# An antibody Fv against antibiotic biosynthesis monooxygenase

The starting design was an antibody Fv of 234 residues, modelled against a patch of helices and loops on an antibiotic biosynthesis monooxygenase from Pseudomonadota. The target sequence may represent one domain of that protein.

Target sequence: MSGNADSRIHPDGAIAVIFAAQHSGSDAEAYGVMAEAMDALAARQPGYLGMDHAGSEGGFGITVSYWADDASARAWRDNPEHRAAREAGRDRWYDRYTLHVARIERGYAWP

Starting design: VH: QITLKESGPTLVKPTQTLTLTCSFSGFSLNNALTRVGWIRQPPGKALEWLALIGFMDVQFHTTSLKTRLTISKDTSKNQVVLTMTNMDPVDTATYYCARWDYGAPKGSLIADIWGQGTTVTVSS VL: ELVLTQPPSVSAAPGQKVTISCSGSSSNIGRYGVSWYQQLPGTAPKLLIYDNNKRPSGIPDRFSGSKSGTSATLGITGLQTGDEADYYCGTYDSDGGEYVFGGGTELTVL

Predicted complex (target, then binder):
Amino acid sequence: MSGNADSRIHPDGAIAVIFAAQHSGSDAEAYGVMAEAMDALAARQPGYLGMDHAGSEGGFGITVSYWADDASARAWRDNPEHRAAREAGRDRWYDRYTLHVARIERGYAWP
Amino acid sequence: QITLKESGPTLVKPTQTLTLTCSFSGFSLNNALTRVGWIRQPPGKALEWLALIGFMDVQFHTTSLKTRLTISKDTSKNQVVLTMTNMDPVDTATYYCARWDYGAPKGSLIADIWGQGTTVTVSS
Amino acid sequence: ELVLTQPPSVSAAPGQKVTISCSGSSSNIGRYGVSWYQQLPGTAPKLLIYDNNKRPSGIPDRFSGSKSGTSATLGITGLQTGDEADYYCGTYDSDGGEYVFGGGTELTVL
Repeated sequence: MSGNADSRIHPDGAIAVIFAAQHSGSDAEAYGVMAEAMDALAARQPGYLGMDHAGSEGGFGITVSYWADDASARAWRDNPEHRAAREAGRDRWYDRYTLHVARIERGYAWP
Repeated sequence: QITLKESGPTLVKPTQTLTLTCSFSGFSLNNALTRVGWIRQPPGKALEWLALIGFMDVQFHTTSLKTRLTISKDTSKNQVVLTMTNMDPVDTATYYCARWDYGAPKGSLIADIWGQGTTVTVSS
Repeated sequence: ELVLTQPPSVSAAPGQKVTISCSGSSSNIGRYGVSWYQQLPGTAPKLLIYDNNKRPSGIPDRFSGSKSGTSATLGITGLQTGDEADYYCGTYDSDGGEYVFGGGTELTVL
């Protein structure tokens, strides 16, 4: 277990919410505004630990958010503004997506 | 400089609908962290949170008054409007609008800047 | 019946210290940062403390805040007659999906 200040390493038992989505390509500017807004709002929620993003040229992207516990991750899921953003995503921005909630058992970083 | 000012009628009759406007300057509602919301205070009584409008026009209302309250915003005019139906003498109060924002960096929602308030009397 | 409970009044002499409590639950104080608001007679409230223990610019350090479990405390040292006001705690409550204020505490400086 790392006891250092490396923000890339989350505590054992933290929750990772893994969102993998194929973007439709529609309304890309509006999506970007919404995504930036949700990232900012998530960072202000109790239990937020961090977030990772990766995208590809074909519009497939993965976002992983990290939470101190399951209660924190569920509170963010149930946040009314986040719920509204997810509904907009289904209607306007995503062709398909998956979401997995996982518990972190161990982590390390290199270098 | 950040300011908020409440405007609307100061006297309404029972059963009427109250419409109050909060006009603000020095900030914008085009982000997910900054909101405008309403609080009231009956004479000699405690503060009561009423409503807040968030990102994507998501409305939050105090549970006890949810069916009577509507809140909306016009971002181009820097205005937020509260509508409260079926007014009753017990709704006599000073009504405040306030900016609601998050403390930095991992803060919770707070009312950091308040308007001066407007007193509304409900009387026949 | 109030979600956040405060004593109705407190008093002390100039120069002394007072504390004001705010009792809540795991759905509010136990989860979210607590704010304190000062309302001087005849004026609008103003933010005094946020995120449990932080002071906005312009608030002197004789005002302090703390939180333990589901209770929060406002401390005021070096009491002045200008501190006579009503003090409110506030926080978000996830059970109600709403922001809540305590019932308020009237501070008298004798």

All structures and binding outcomes described here were predicted by computation, and none was measured. Binder residues are marked VH or VL, and numbering runs sequentially along each chain rather than following an antibody scheme.

VH supplied most of the interface. In CDR-H1, VH A32 and L33 lay along the target helix bearing A37, A40, L41 and R44, while VH R35 formed a salt bridge with target E81. In CDR-H2, VH F55 and M56 covered target M34 and nearby nonpolar residues, and VH V58 and F60 rested against target P80 and E81. CDR-H3 gathered around target R44, hydrogen bonding to it through the loop's backbone, and VL R31 and Y32 met target P46.

## Around target P80 and E81

The first trial made the replacement VL G97N in CDR-L3, where the glycine had no lasting contact with the target. Versus the starting design, the variant was predicted to be the stronger binder. The asparagine lay against target P80, so the gain probably came from placing a side chain where there had been none. VL G97N was carried forward.

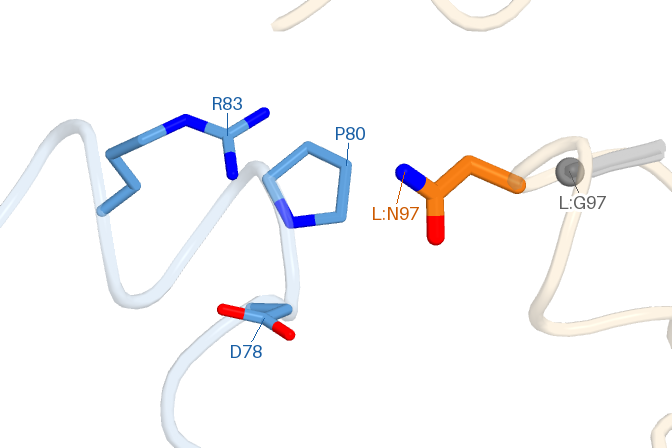
VL G97N beside target D78, P80 and R83, with the old side chain in gray, the new one in orange and target residues in blue. Throughout, dashed lines are the polar contacts of just the one model drawn; only those that persist from model to model count as bonds in the text.

Trial 2, VH R35Y, replaced the arginine that paired with target E81. In the predictions, the variant performed far worse than the best design so far, and it could not be placed reliably on the target. Tyrosine is bulky and uncharged, which suggested that the site needed the salt bridge, had no room for a ring, or both.

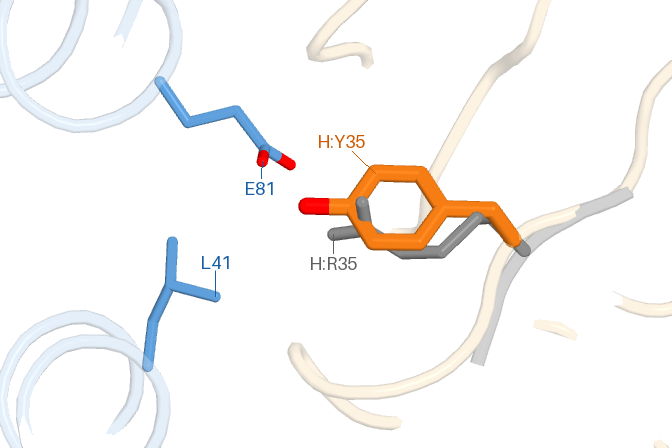
VH R35Y, laid onto the earlier design's pose, with target L41 and E81.

## Target P46 and the preceding helix

Trial 3 introduced VL R31Q in CDR-L1, where the arginine leaned on target P46. Predicted affinity held, and the replacement was not kept. The glutamine only grazed target P46 and A75, so neither the positive charge nor the arginine's closer contact appeared to bring much net benefit.

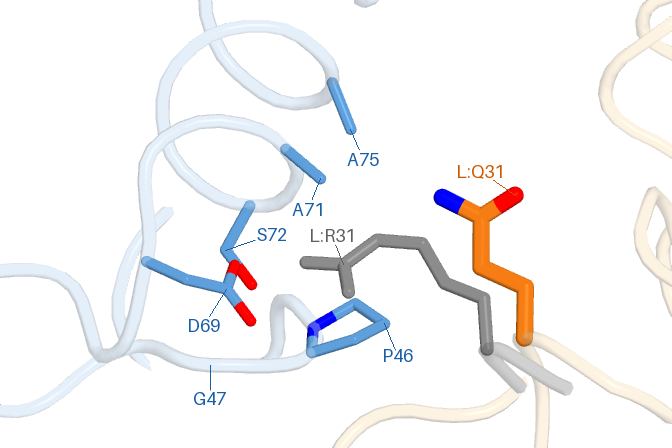
VL R31Q near target P46, S72 and A75.

In trial 4, VH L33I changed the branching of a side chain that touched target L41 and R44. Set against the best design so far, the variant was modelled as an equivalent binder, and leucine stayed. The isoleucine met target A40 and R44, while VH K106 regained a hydrogen bond to the backbone of target Y48. This helix face seemed to accept either aliphatic shape.

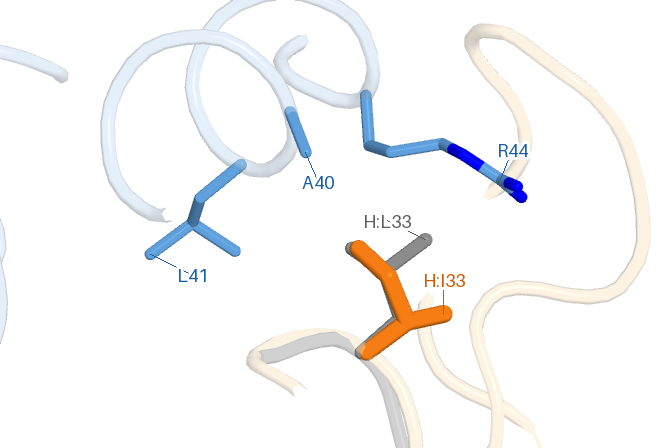
VH L33I with target A40, L41 and R44.

## CDR-H2 and CDR-L3 at target P80

Trial 5, VH V58K, put a lysine where valine sat against target P80 and E81. The computed grip on the target was far looser than before, and no dependable bound arrangement emerged. Although a lysine near a glutamate might look attractive, a long, charged chain was probably a poor substitute for a compact, nonpolar one in this contact.

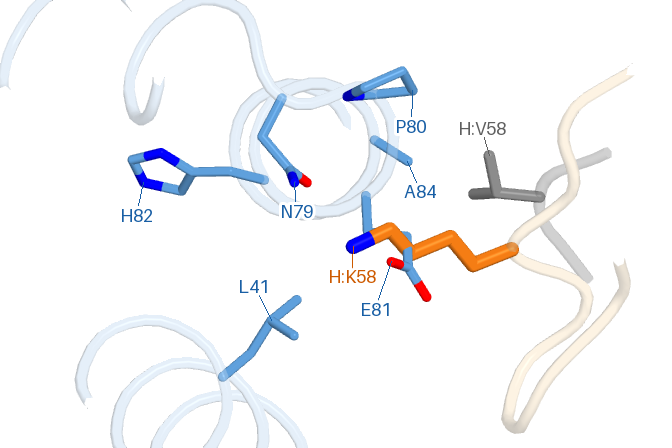
VH V58K, superimposed on the earlier design's pose, near target P80, E81 and A84.

Trial 6, VH F60S, exchanged the ring lying on the same two target residues for a small polar group. The predicted interaction was severely undermined. The model left the binder's position uncertain, but a likely cause was that serine could not cover the surface the ring had covered.

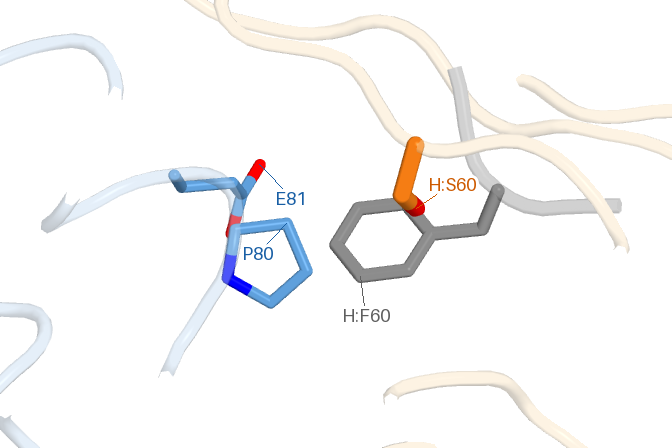
VH F60S with target P80 and E81.

Trial 7 made VL Y92R in CDR-L3, at a tyrosine that only brushed target P80. Versus the best design so far, the variant was expected to be much the weaker binder, and it found no convincing placement. So light a contact did not explain so large a loss. The tyrosine may have supported the neighbouring loops, or the added charge may have been poorly accommodated.

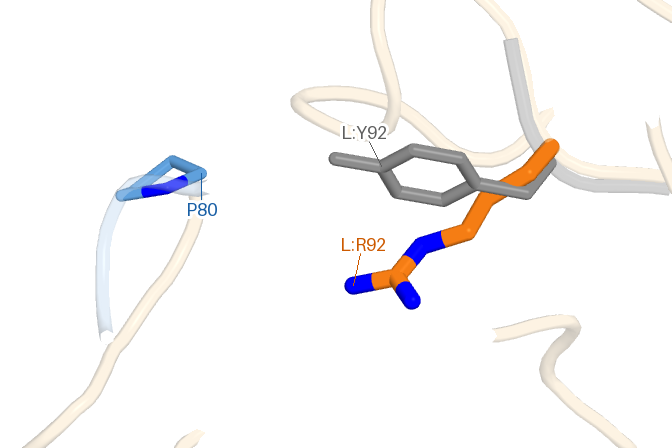
VL Y92R, laid onto the earlier design's pose, beside target P80.

## CDR-H3 beside target R44

Trial 8, VH P105V, replaced a proline that made only glancing contact with target R44 in the best design so far. The variant performed on par with that design in the predictions and was set aside. The valine had no persistent target contact, but neighbouring VH K106 now lay against target R44 and Y48 and hydrogen bonded to the latter's backbone. The loop apparently could adjust to losing the proline.

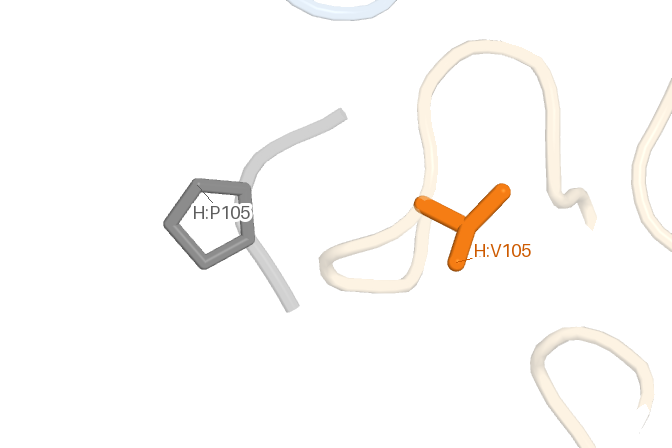
VH P105V, with the old binder laid onto the new pose and no target residue close enough to be drawn.

## CDR-H2 over target E81

Trial 9, VH F60Y, added a hydroxyl to the ring resting on target P80 and E81. Predicted affinity rose. The tyrosine preserved the ring's contacts and also hydrogen bonded to target E81, whose carboxylate is a good acceptor for a phenolic hydroxyl. Taken with the serine result, this suggested that a hydroxyl helped when a ring maintained the packing and held it within reach. VH F60Y was carried forward alongside VL G97N.

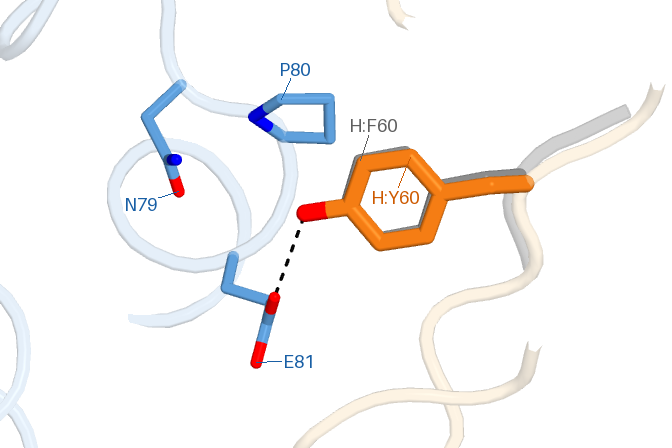
VH F60Y with target N79, P80 and E81.

Trial 10, VH V58N, replaced the valine on target P80 and E81 with a neutral polar residue of similar size. Set against the best design so far, the variant was computed to be a far weaker binder. The asparagine still touched target E81 but lost P80, and contacts gained by VH M56 with target M34 and M38 did not compensate. Nonpolar contact with the proline ring was probably what the valine contributed.

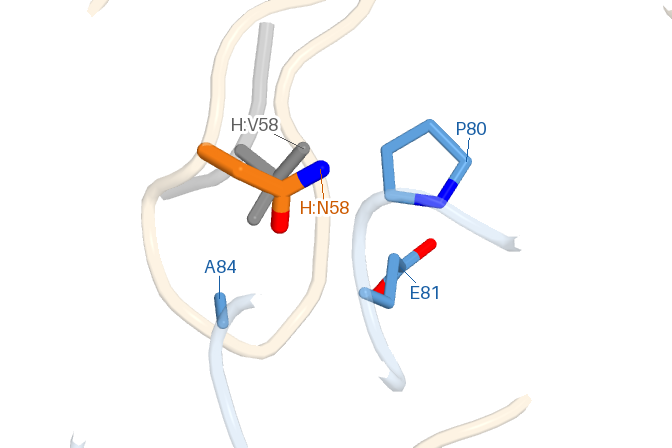
VH V58N with target P80, E81 and A84.

## The VH loops at target R44 and P80

Trial 11, VH Y102F, removed the hydroxyl from a CDR-H3 ring that lay on target L41 and R44. The modelled grip was no tighter or looser than before, and tyrosine was retained. Phenylalanine covered the same residues and hydrogen bonded to target R44 through its backbone, so the hydroxyl appeared dispensable.

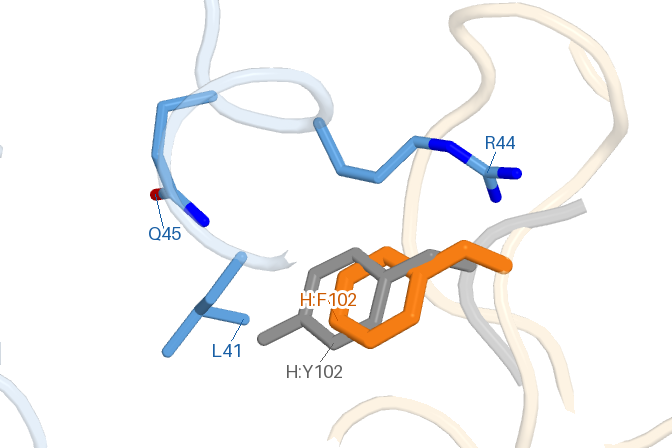
VH Y102F with target L41, R44 and Q45.

Trial 12, VH V58D, put an aspartate in place of the valine touching target P80 and E81. The computed interaction was badly undermined, leaving no trustworthy model of the complex. Repulsion from target E81 may have contributed. However, positive, neutral and negative polar residues had all fared poorly here, so loss of the valine's nonpolar fit was the simpler shared explanation.

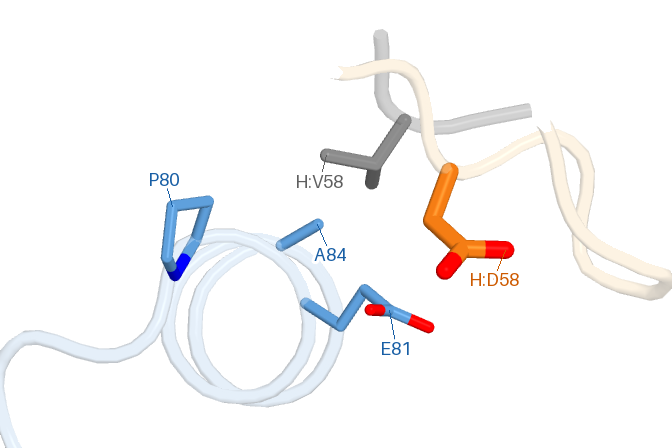
VH V58D, superimposed on the earlier design's pose, with target P80, E81 and A84.

Trial 13 introduced VH G103E at a glycine that skimmed target R44. Versus the best design so far, the variant was predicted to be an equally good binder, and it was not adopted. The glutamate formed no stable contact with the target. Merely placing an acid near an arginine was evidently not enough to make a salt bridge.

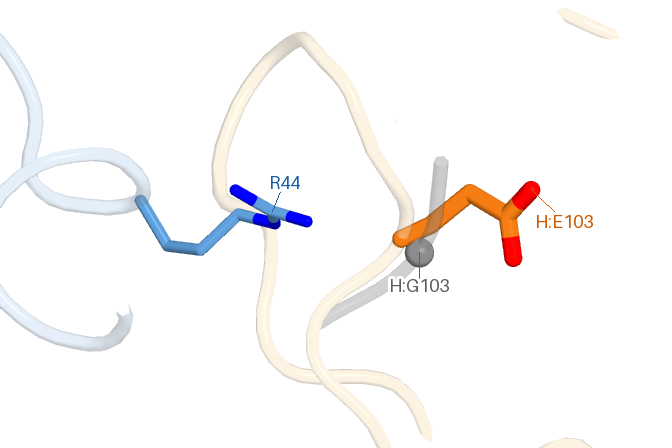
VH G103E near target R44.

Trial 14, VH Y102M, exchanged the ring on target L41 and R44 for a flexible chain. The variant's computed performance matched the best design so far, which again stayed unchanged. Methionine touched the same residues, and both its backbone and that of VH G107 hydrogen bonded to target R44. The position seemed to be served by a sizeable hydrophobic side chain, aromatic or not.

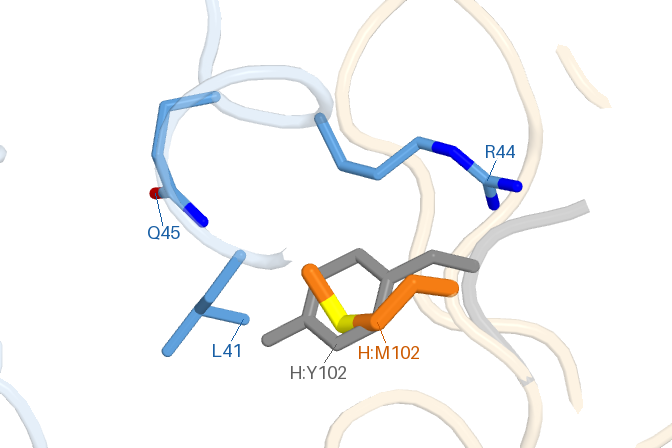
VH Y102M with target L41, R44 and Q45.

## The loop around target P46

Trial 15, VH G107D, altered another CDR-H3 glycine in marginal contact with target R44. Predicted affinity was about the same, so glycine remained. The aspartate settled against target P46, but a carboxylate probably had little to gain from a nonpolar proline ring.

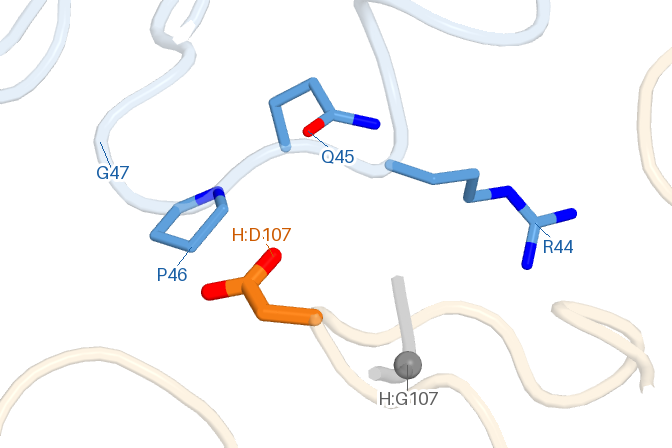
VH G107D with target R44, Q45, P46 and G47.

Trial 16, VL Y32I, replaced the CDR-L1 tyrosine resting on target P46. Set against the best design so far, the variant was an equivalent binder in the predictions and was not kept. The isoleucine scarcely reached the proline, which implied that close contact from this position mattered little.

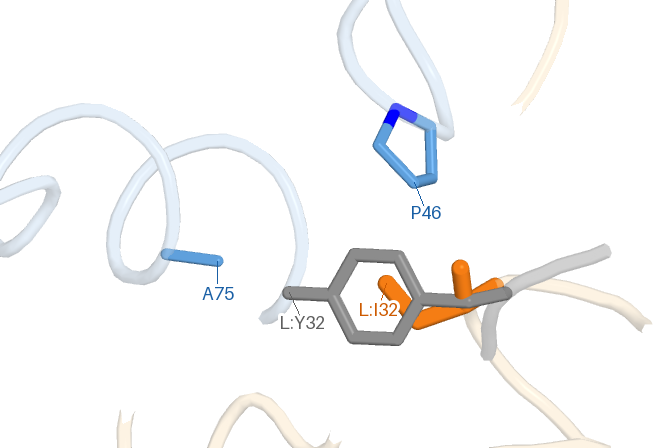
VL Y32I with target P46 and A75.

Trial 17, VL R31L, put leucine in place of the arginine lying against target P46. The predicted grip was tighter than before, and the replacement was kept. Leucine maintained the proline contact, and elsewhere the backbone of VH P105 recovered its hydrogen bond to target R44. Because glutamine had removed the same charge without benefit, the gain more likely reflected a nonpolar side chain suiting the proline, perhaps helped by the adjustment in CDR-H3.

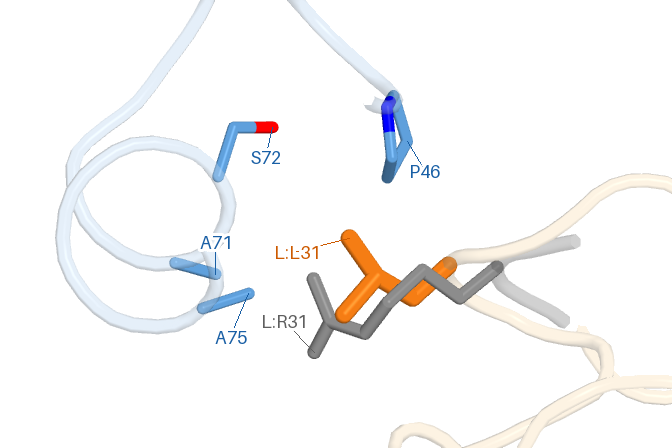
VL R31L with target P46, A71, S72 and A75.

## The interface as a whole

The best design overall combined VH F60Y with VL R31L/G97N. It was predicted to bind far better than the starting design, and its interface was modelled with confidence.

Final design: VH: QITLKESGPTLVKPTQTLTLTCSFSGFSLNNALTRVGWIRQPPGKALEWLALIGFMDVQYHTTSLKTRLTISKDTSKNQVVLTMTNMDPVDTATYYCARWDYGAPKGSLIADIWGQGTTVTVSS VL: ELVLTQPPSVSAAPGQKVTISCSGSSSNIGLYGVSWYQQLPGTAPKLLIYDNNKRPSGIPDRFSGSKSGTSATLGITGLQTGDEADYYCGTYDSDGNEYVFGGGTELTVL

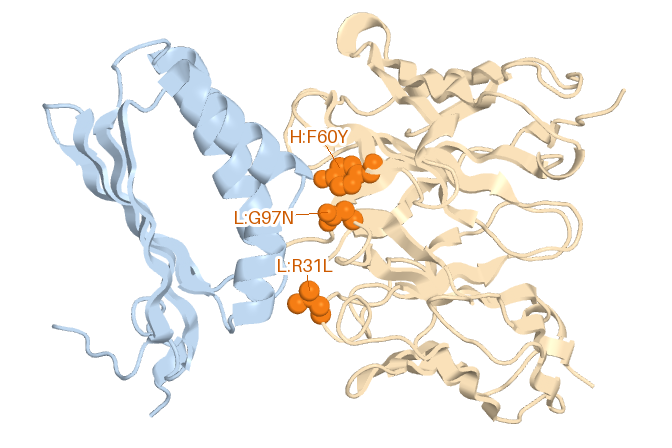
The final complex, with the target in pale blue, the binder in pale orange and the side chains of VH F60Y and VL R31L/G97N as orange spheres.

The predictions were most demanding around target P80 and E81. They favored arginine at VH 35 for the salt bridge, a compact nonpolar valine at VH 58, and tyrosine at VH 60 for both packing and a hydrogen bond. On the VL side, they favored asparagine over glycine at VL 97 to reach target P80, retention of the tyrosine at VL 92, and leucine at VL 31 against target P46.

The region around target L41 and R44 was more permissive, perhaps because CDR-H3 made its hydrogen bonds to target R44 through the backbone. Leucine or isoleucine served at VH 33, and tyrosine, phenylalanine or methionine at VH 102, while acids at VH 103 and 107 brought no advantage. VH A32, F55 and M56 supplied further nonpolar contact but were never varied.

The changes to avoid, according to the predictions, were a polar or charged residue at VH 58, loss of the ring at VH 60, loss of the salt-bridging arginine at VH 35, and arginine at VL 92.